# Design review: a minibinder for PTS glucose transporter subunit IIA

A phenylalanine on a β-strand, close to a pair of histidines, marks this site on PTS glucose transporter subunit IIA from Selenomonadaceae.

Target sequence: MNWHNLFKKKTPALRPQILKDNVLYVPAQGTYLPLDQVSDPAFASKSMGDGFAIMPEGKILYAPVSGEVAGTFPTGHALTLKSENGLEILIHVGIDTVELNGRGFEPIAQQGQQITAGDPLLRFDLAAIRKAGYDPTIMVIVMNPRDVHLTPLAEGSVQALDEAMQF

Starting 65-residue minibinder: MSREALISLLKHLFPRETVEKIEERIKNLDDLRVSFEVDDDDDDDFIEIKISTDSPTITFEIERR

Predicted starting complex, target first:
Amino acid sequence: MNWHNLFKKKTPALRPQILKDNVLYVPAQGTYLPLDQVSDPAFASKSMGDGFAIMPEGKILYAPVSGEVAGTFPTGHALTLKSENGLEILIHVGIDTVELNGRGFEPIAQQGQQITAGDPLLRFDLAAIRKAGYDPTIMVIVMNPRDVHLTPLAEGSVQALDEAMQF
Amino acid sequence: MSREALISLLKHLFPRETVEKIEERIKNLDDLRVSFEVDDDDDDDFIEIKISTDSPTITFEIERR
């Protein structure tokens, strides 16, 4: 019998007091950053979609919406969600972190998993990302924003599951 | 999104070789939508990428290994 399997720890979910279906929640403790202030022009220009960023201080990425995990990637640094409202959401942890080839990232959620806002998605090693020379800023992008208008609700220091944007 | 924005997105997500294959298939398209889908019968070895205009939709299946 594998002793490690008997003590496999679970990362508990977080929940807002009132779960709203028109809110993007903050996915990690840190500092809220308007998307146009991200250092990578591909994100800052909003050419991939509108959204927000977090300069993280935590270790766990939490779901900013309820829905389904639509895609996970072999390098573990990003994932996509399909919200219950039909939003296509990219969460990208760090800038150019595809180059880390999985180092510093531990998947928690699986492709196809049904999720509620506040479910844990990914564990990331902030110190390892920074030591490798990468910016660990997390981007939350709505990729299908044709008629979606995003309004900021947050600024400055934030906790996971604070309300980041309304739509 | 523009084709250029989609290619930039894919470069953030996948190795260069994968992106080059997709880039060739979409080289003359614009005003694109991208979605990532769970395959109904997939055992999680693949990610499905749908790239669409108003019509048609182009689907890629990429191994996650």

All structures and effects on binding described here came from computational prediction, not laboratory measurement.

At the start, the binder's first helix laid Ala5 against target Ser47, Leu9 against target Met48, and His12 beside target Asp40, Phe43, His77 and His92. Binder Leu13, Phe14, Phe36 and Ile47 gathered around the landmark phenylalanine, target Phe73.

## The first strand and the helix face

Per the predictions, R33H with E37G appeared to boost binding. On the binder's first strand, Arg33 had sat near target Arg146, while His33 made no lasting contact and plausibly relieved that repulsion. In the following loop, Glu37 had formed a salt bridge with target Lys82 but lay near the like-charged target Glu88; glycine only grazed target Ala70 and Gly71. Neither mutation was tested alone, and both were carried forward.

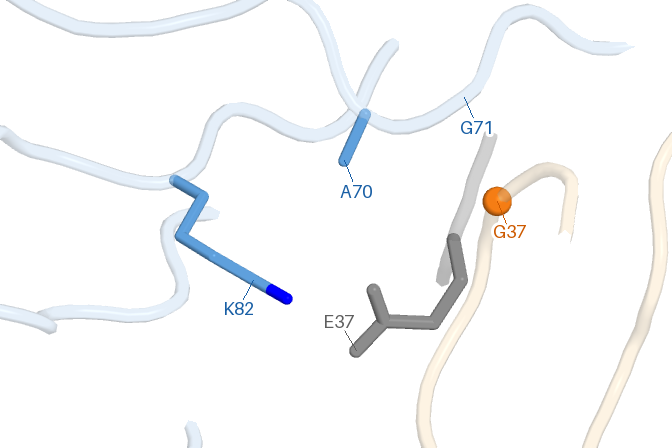
E37G near target Ala70, Gly71 and Lys82, with the old side chain gray, the new residue orange and target residues blue. In every panel, a dashed line is a polar contact in that particular model; a bond that most other predictions lack is treated as absent in the text.

L13G with D43R probably impaired binding severely, as modelled, and the variant was dropped. No reliable placement on the target emerged. Binder loop residue Asp43 had held no steady contact, so the likelier cause was glycine, which removed the side chain resting on target Phe73 and tends to destabilize helices.

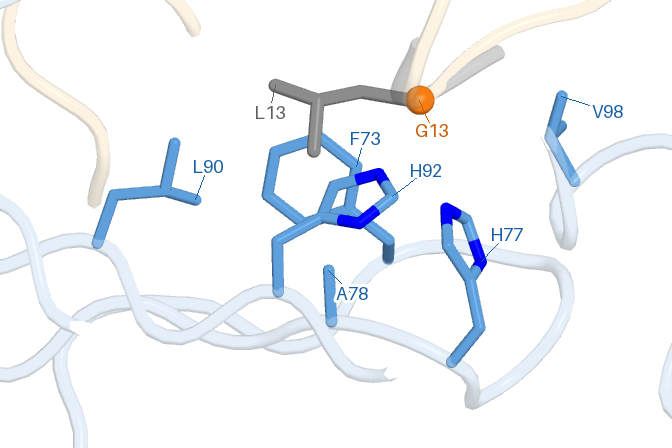
L13G among target Phe73, His77, Leu90 and His92.

What H12Q with L13W did, basically, was sharply reduce predicted binding. The variant had no convincing bound structure and was discarded. Binder His12 had hydrogen-bonded to target Asp40 and leaned on target Phe43 and His92. Glutamine may have replaced its ring poorly, or tryptophan may have been too bulky beside target Phe73.

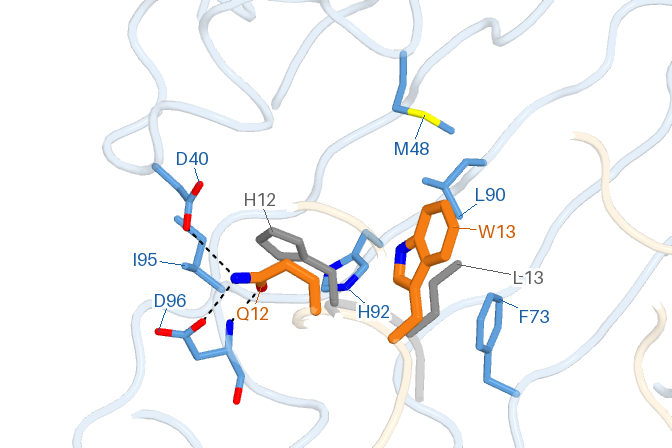
H12Q and L13W with target Asp40, Met48, Phe73 and His92.

## The C-terminal end and the helix near target Asp40

With E63P and R64L engineered into the binder, the target was predicted to find it a tighter partner. Binder Arg64, in the terminal loop, had hydrogen-bonded to target Thr72; leucine instead lay against target Phe73 and Pro74, suggesting a gain from covering those nonpolar rings. Position 63, on the third strand, skimmed target Pro74 before and after. Both mutations joined the running best.

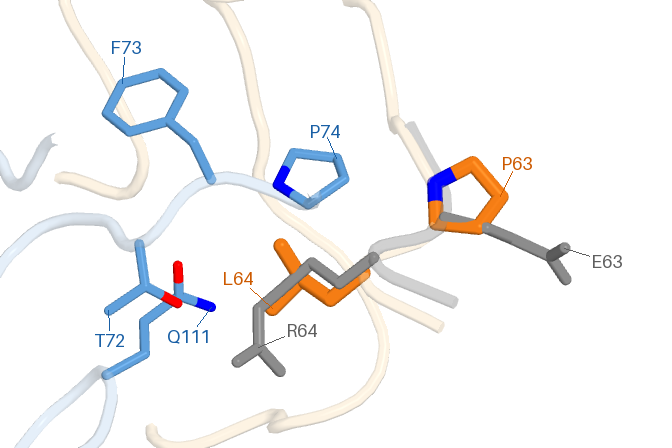
R64L and E63P with target Thr72, Phe73, Pro74 and Gln111.

Of H12D with I62L, the thing to note was weaker predicted affinity. Binder Asp12 kept the backbone hydrogen bonds to target His77 and His92, but lost the bond to target Asp40 and brought a presumably repulsive charge near both it and target Asp96. On the third strand, Leu62 lost a faint contact with target Pro74, and binder Leu64 also left that proline. Neither mutation was kept.

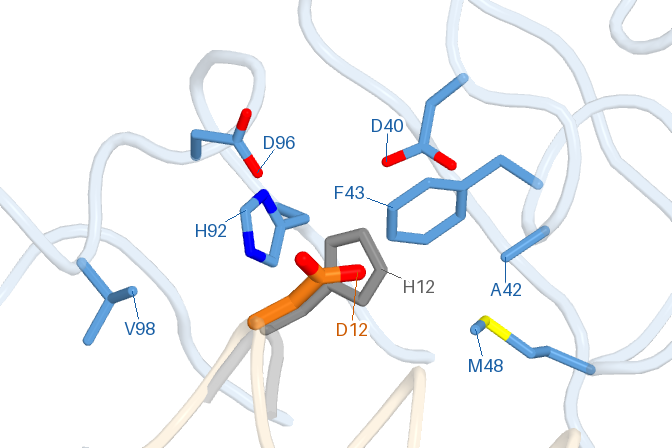
H12D with target Asp40, Phe43, His92 and Asp96.

H12M, L13N and G37M, when placed in the running best, shifted predicted binding very unfavorably and were rejected. The bound position was too uncertain to show new contacts. Methionine could not replace the histidine's hydrogen bond to target Asp40, and polar asparagine seemed a poor neighbor for target Phe73. Added loop bulk near target Ala70 may also have mattered.

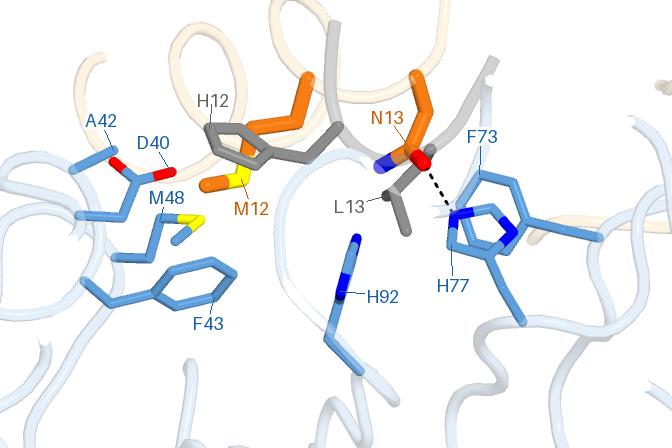
H12M and L13N with target Asp40, Phe43, Phe73 and His92.

## The sheet, its loop and the adjoining helix

According to the modelling, S35V with I47L appeared to strengthen binding. On the binder's second strand, Leu47 met target Gly71 and Phe73 as isoleucine had, and first-strand position 35 still only brushed target Glu88. Elsewhere, binder Phe36 gained a backbone hydrogen bond to target Thr80, while binder His12 and Ile62 settled against target Asp40 and Pro74, respectively. Although binder Phe14 left that proline, the interface may have seated better overall. Both mutations were retained.

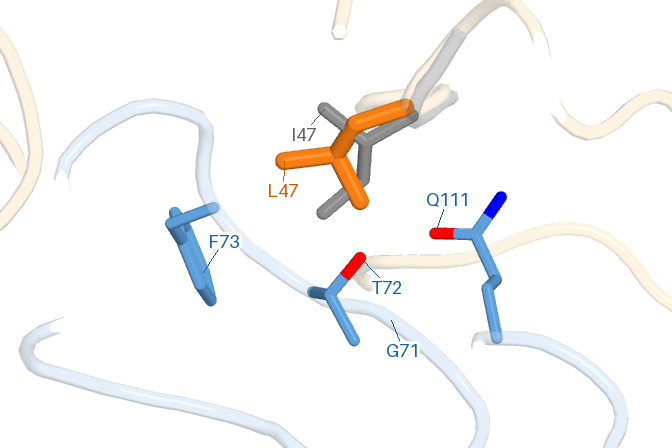
I47L with target Gly71, Thr72, Phe73 and Gln111.

H12Y with V38I probably weakened binding, going by the prediction, and was set aside. Binder Tyr12 preserved the histidine's contacts and also reached target Ala42 and Met48. In the loop, Ile38 kept valine's backbone hydrogen bond with target Ala70 and its contact with target Gln111. The contacts did not explain the decline.

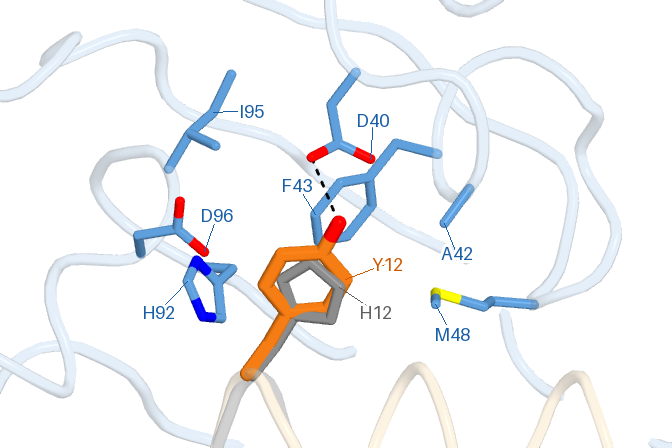
H12Y with target Asp40, Ala42, Phe43, Met48 and His92.

What H12R with D44P did, in essence, was leave predicted binding about as it was. Binder Arg12 formed a salt bridge with target Asp40 and touched target Ala42; it kept the backbone hydrogen bonds but no longer rested against target His92. These changes may have offset one another. Loop position 44 stayed at the fringe of target Gln111, and the running best stood.

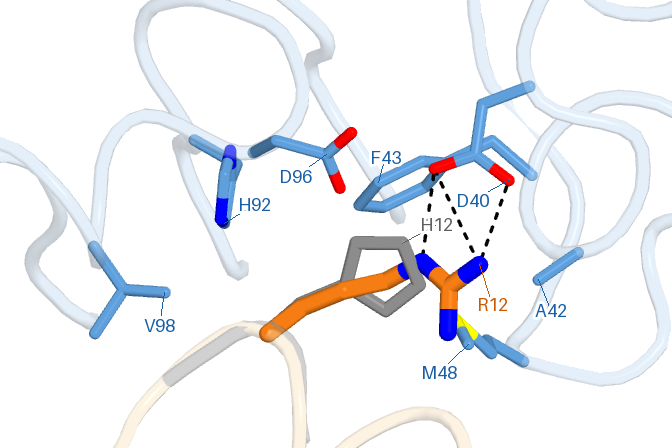
H12R with target Asp40, Ala42, Phe43 and His92.

Once L9F and L47M were built in, the target was expected to find the binder a much looser partner. Helix residue Leu9 had touched target Met48, whereas Phe9 also reached target Ala42, Phe43 and Leu90. Binder Met47 kept target Phe73 but lost Gly71. Binder Ala5 left target Ser47, and hydrogen bonds from binder His33 to target Glu88 and from binder Phe36 to target Thr80 disappeared. The larger ring or the methionine may have unseated the interface, and neither was adopted.

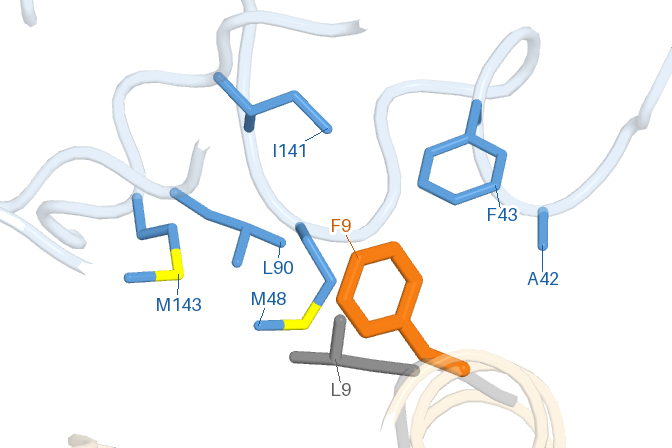
L9F with target Ala42, Phe43, Met48 and Leu90.

## The surface around target Phe73

For A5M with F14Y, the finding was a large drop in predicted affinity. The variant gave no trustworthy complex and was abandoned. Methionine may have crowded the helix where alanine had met target Ser47, or the hydroxyl added to binder loop residue Phe14 may have disturbed its fit against target Phe73.

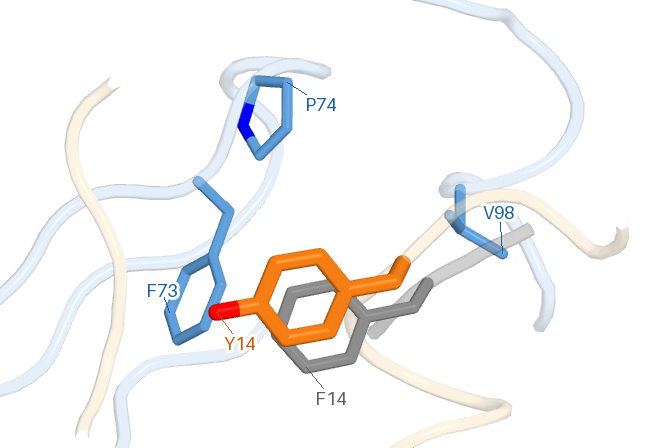
F14Y with target Phe73, Pro74 and Val98.

L13Y with L47V probably damaged binding badly, as computed, and was not kept. Both binder leucines had pressed on target Phe73, and their replacements could not be placed with confidence. A large, hydroxyl-bearing ring on the helix and a shorter side chain on the strand could each have spoiled that fit.

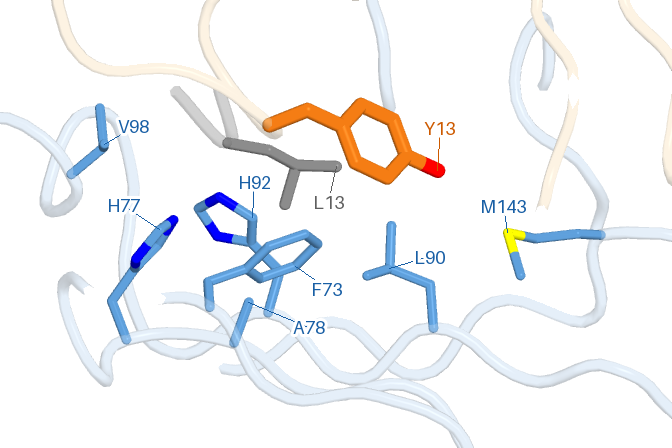
L13Y with target Phe73, Ala78, Leu90 and His92.

What H12Y, G37F and L47T did together was greatly reduce modelled binding. The running best stayed unchanged, and without a dependable structure the cause remained open. Threonine offered less nonpolar surface to target Gly71 and Phe73, phenylalanine replaced a flexible glycine near target Ala70, and binder Tyr12 had already featured in a poorer variant.

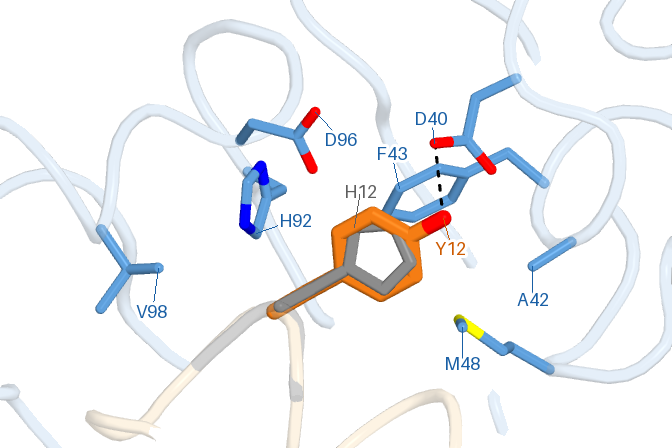
H12Y with target Asp40, Phe43, His92 and Asp96.

With L13Q and P63A introduced, the binder was predicted to be a far looser partner, and both were discarded. Its placement on the target was again unresolved. Binder Pro63 had hardly reached target Pro74, so suspicion fell mainly on exchanging leucine for a polar amide against target Phe73.

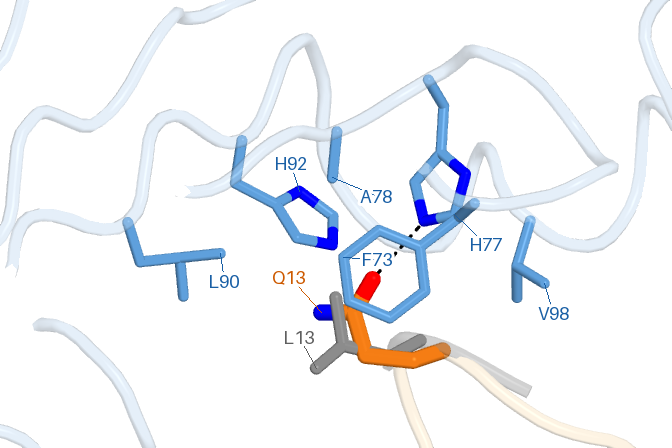
L13Q with target Phe73, His77, Leu90 and His92.

## The rim of the interface

The result to note for S8A, E48Q and P56E was improved predicted affinity. On the binder helix, Ala8 grazed target Ala42 and Met48 just as serine had. Binder positions 48, on the second strand, and 56, in a loop, had no persistent target contact before or after. Binder His12 lost its packing against target Asp40 but kept the hydrogen bond. Contacts did not account for the gain, though alanine may have steadied the helix. All three were carried forward.

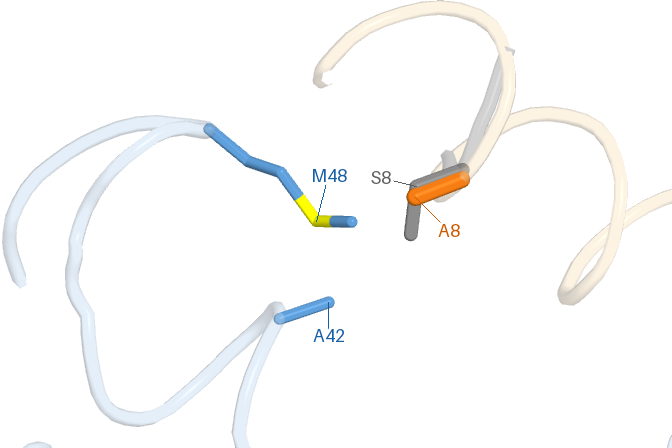
S8A with target Ala42 and Met48.

V38P and F46Y, when placed in the running best, left predicted binding roughly where it was. Binder loop residue Val38 by then had no stable contact, whereas proline lay against target Ala70 and Gln111. Second-strand position 46 kept its hydrogen bond to target Gln111, made through the backbone. The added packing brought no evident benefit, and neither mutation was taken up.

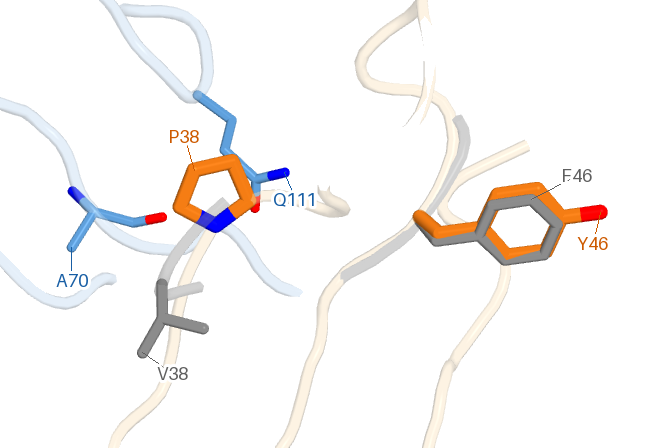
V38P and F46Y with target Ala70 and Gln111, the old binder overlaid on the new pose.

## The whole interface

The overall best design carried S8A, R33H, S35V, E37G, I47L, E48Q, P56E, E63P and R64L. It was predicted to bind far better than the start, with a confidently modelled interface.

Final sequence: MSREALIALLKHLFPRETVEKIEERIKNLDDLHVVFGVDDDDDDDFLQIKISTDSETITFEIPLR

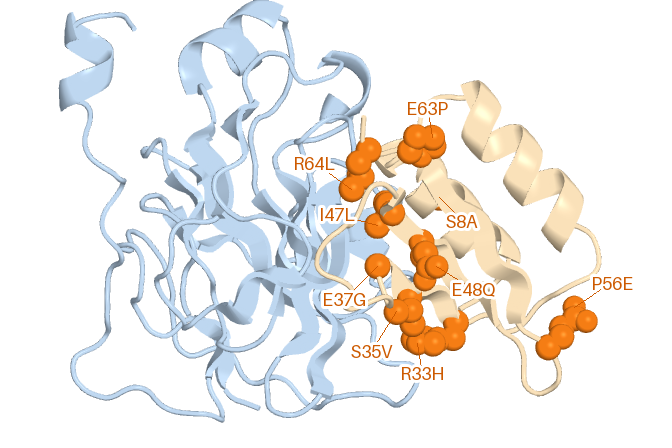
The final complex, with the target pale blue, the binder pale orange and side chains that differ from the start as orange spheres.

The predictions favored a nonpolar collar around target Phe73, formed by binder Leu13, Phe14, Phe36, Leu47 and Leu64, with Ile62 covering target Pro74. On the helix, they favored a small Ala5 against target Ser47, an aliphatic Leu9 against target Met48, and histidine at position 12 to hydrogen-bond with target Asp40, with arginine a plausible alternative. Binder His33 suited target Glu88, Asn144 and Pro145, while backbone hydrogen bonds tied binder Phe36 and Phe46 to target Thr80 and Gln111.

Because mutations always came in groups, single-position preferences remained inferences. The most consistent warning was against replacing binder Leu13, since every variant with glycine, an amide or an aromatic ring there fared far worse. The predictions also argued against an acid facing target Asp40 and Asp96, a positive charge beside target Arg146, shorter side chains at binder position 47, and extra bulk at binder positions 5 and 9.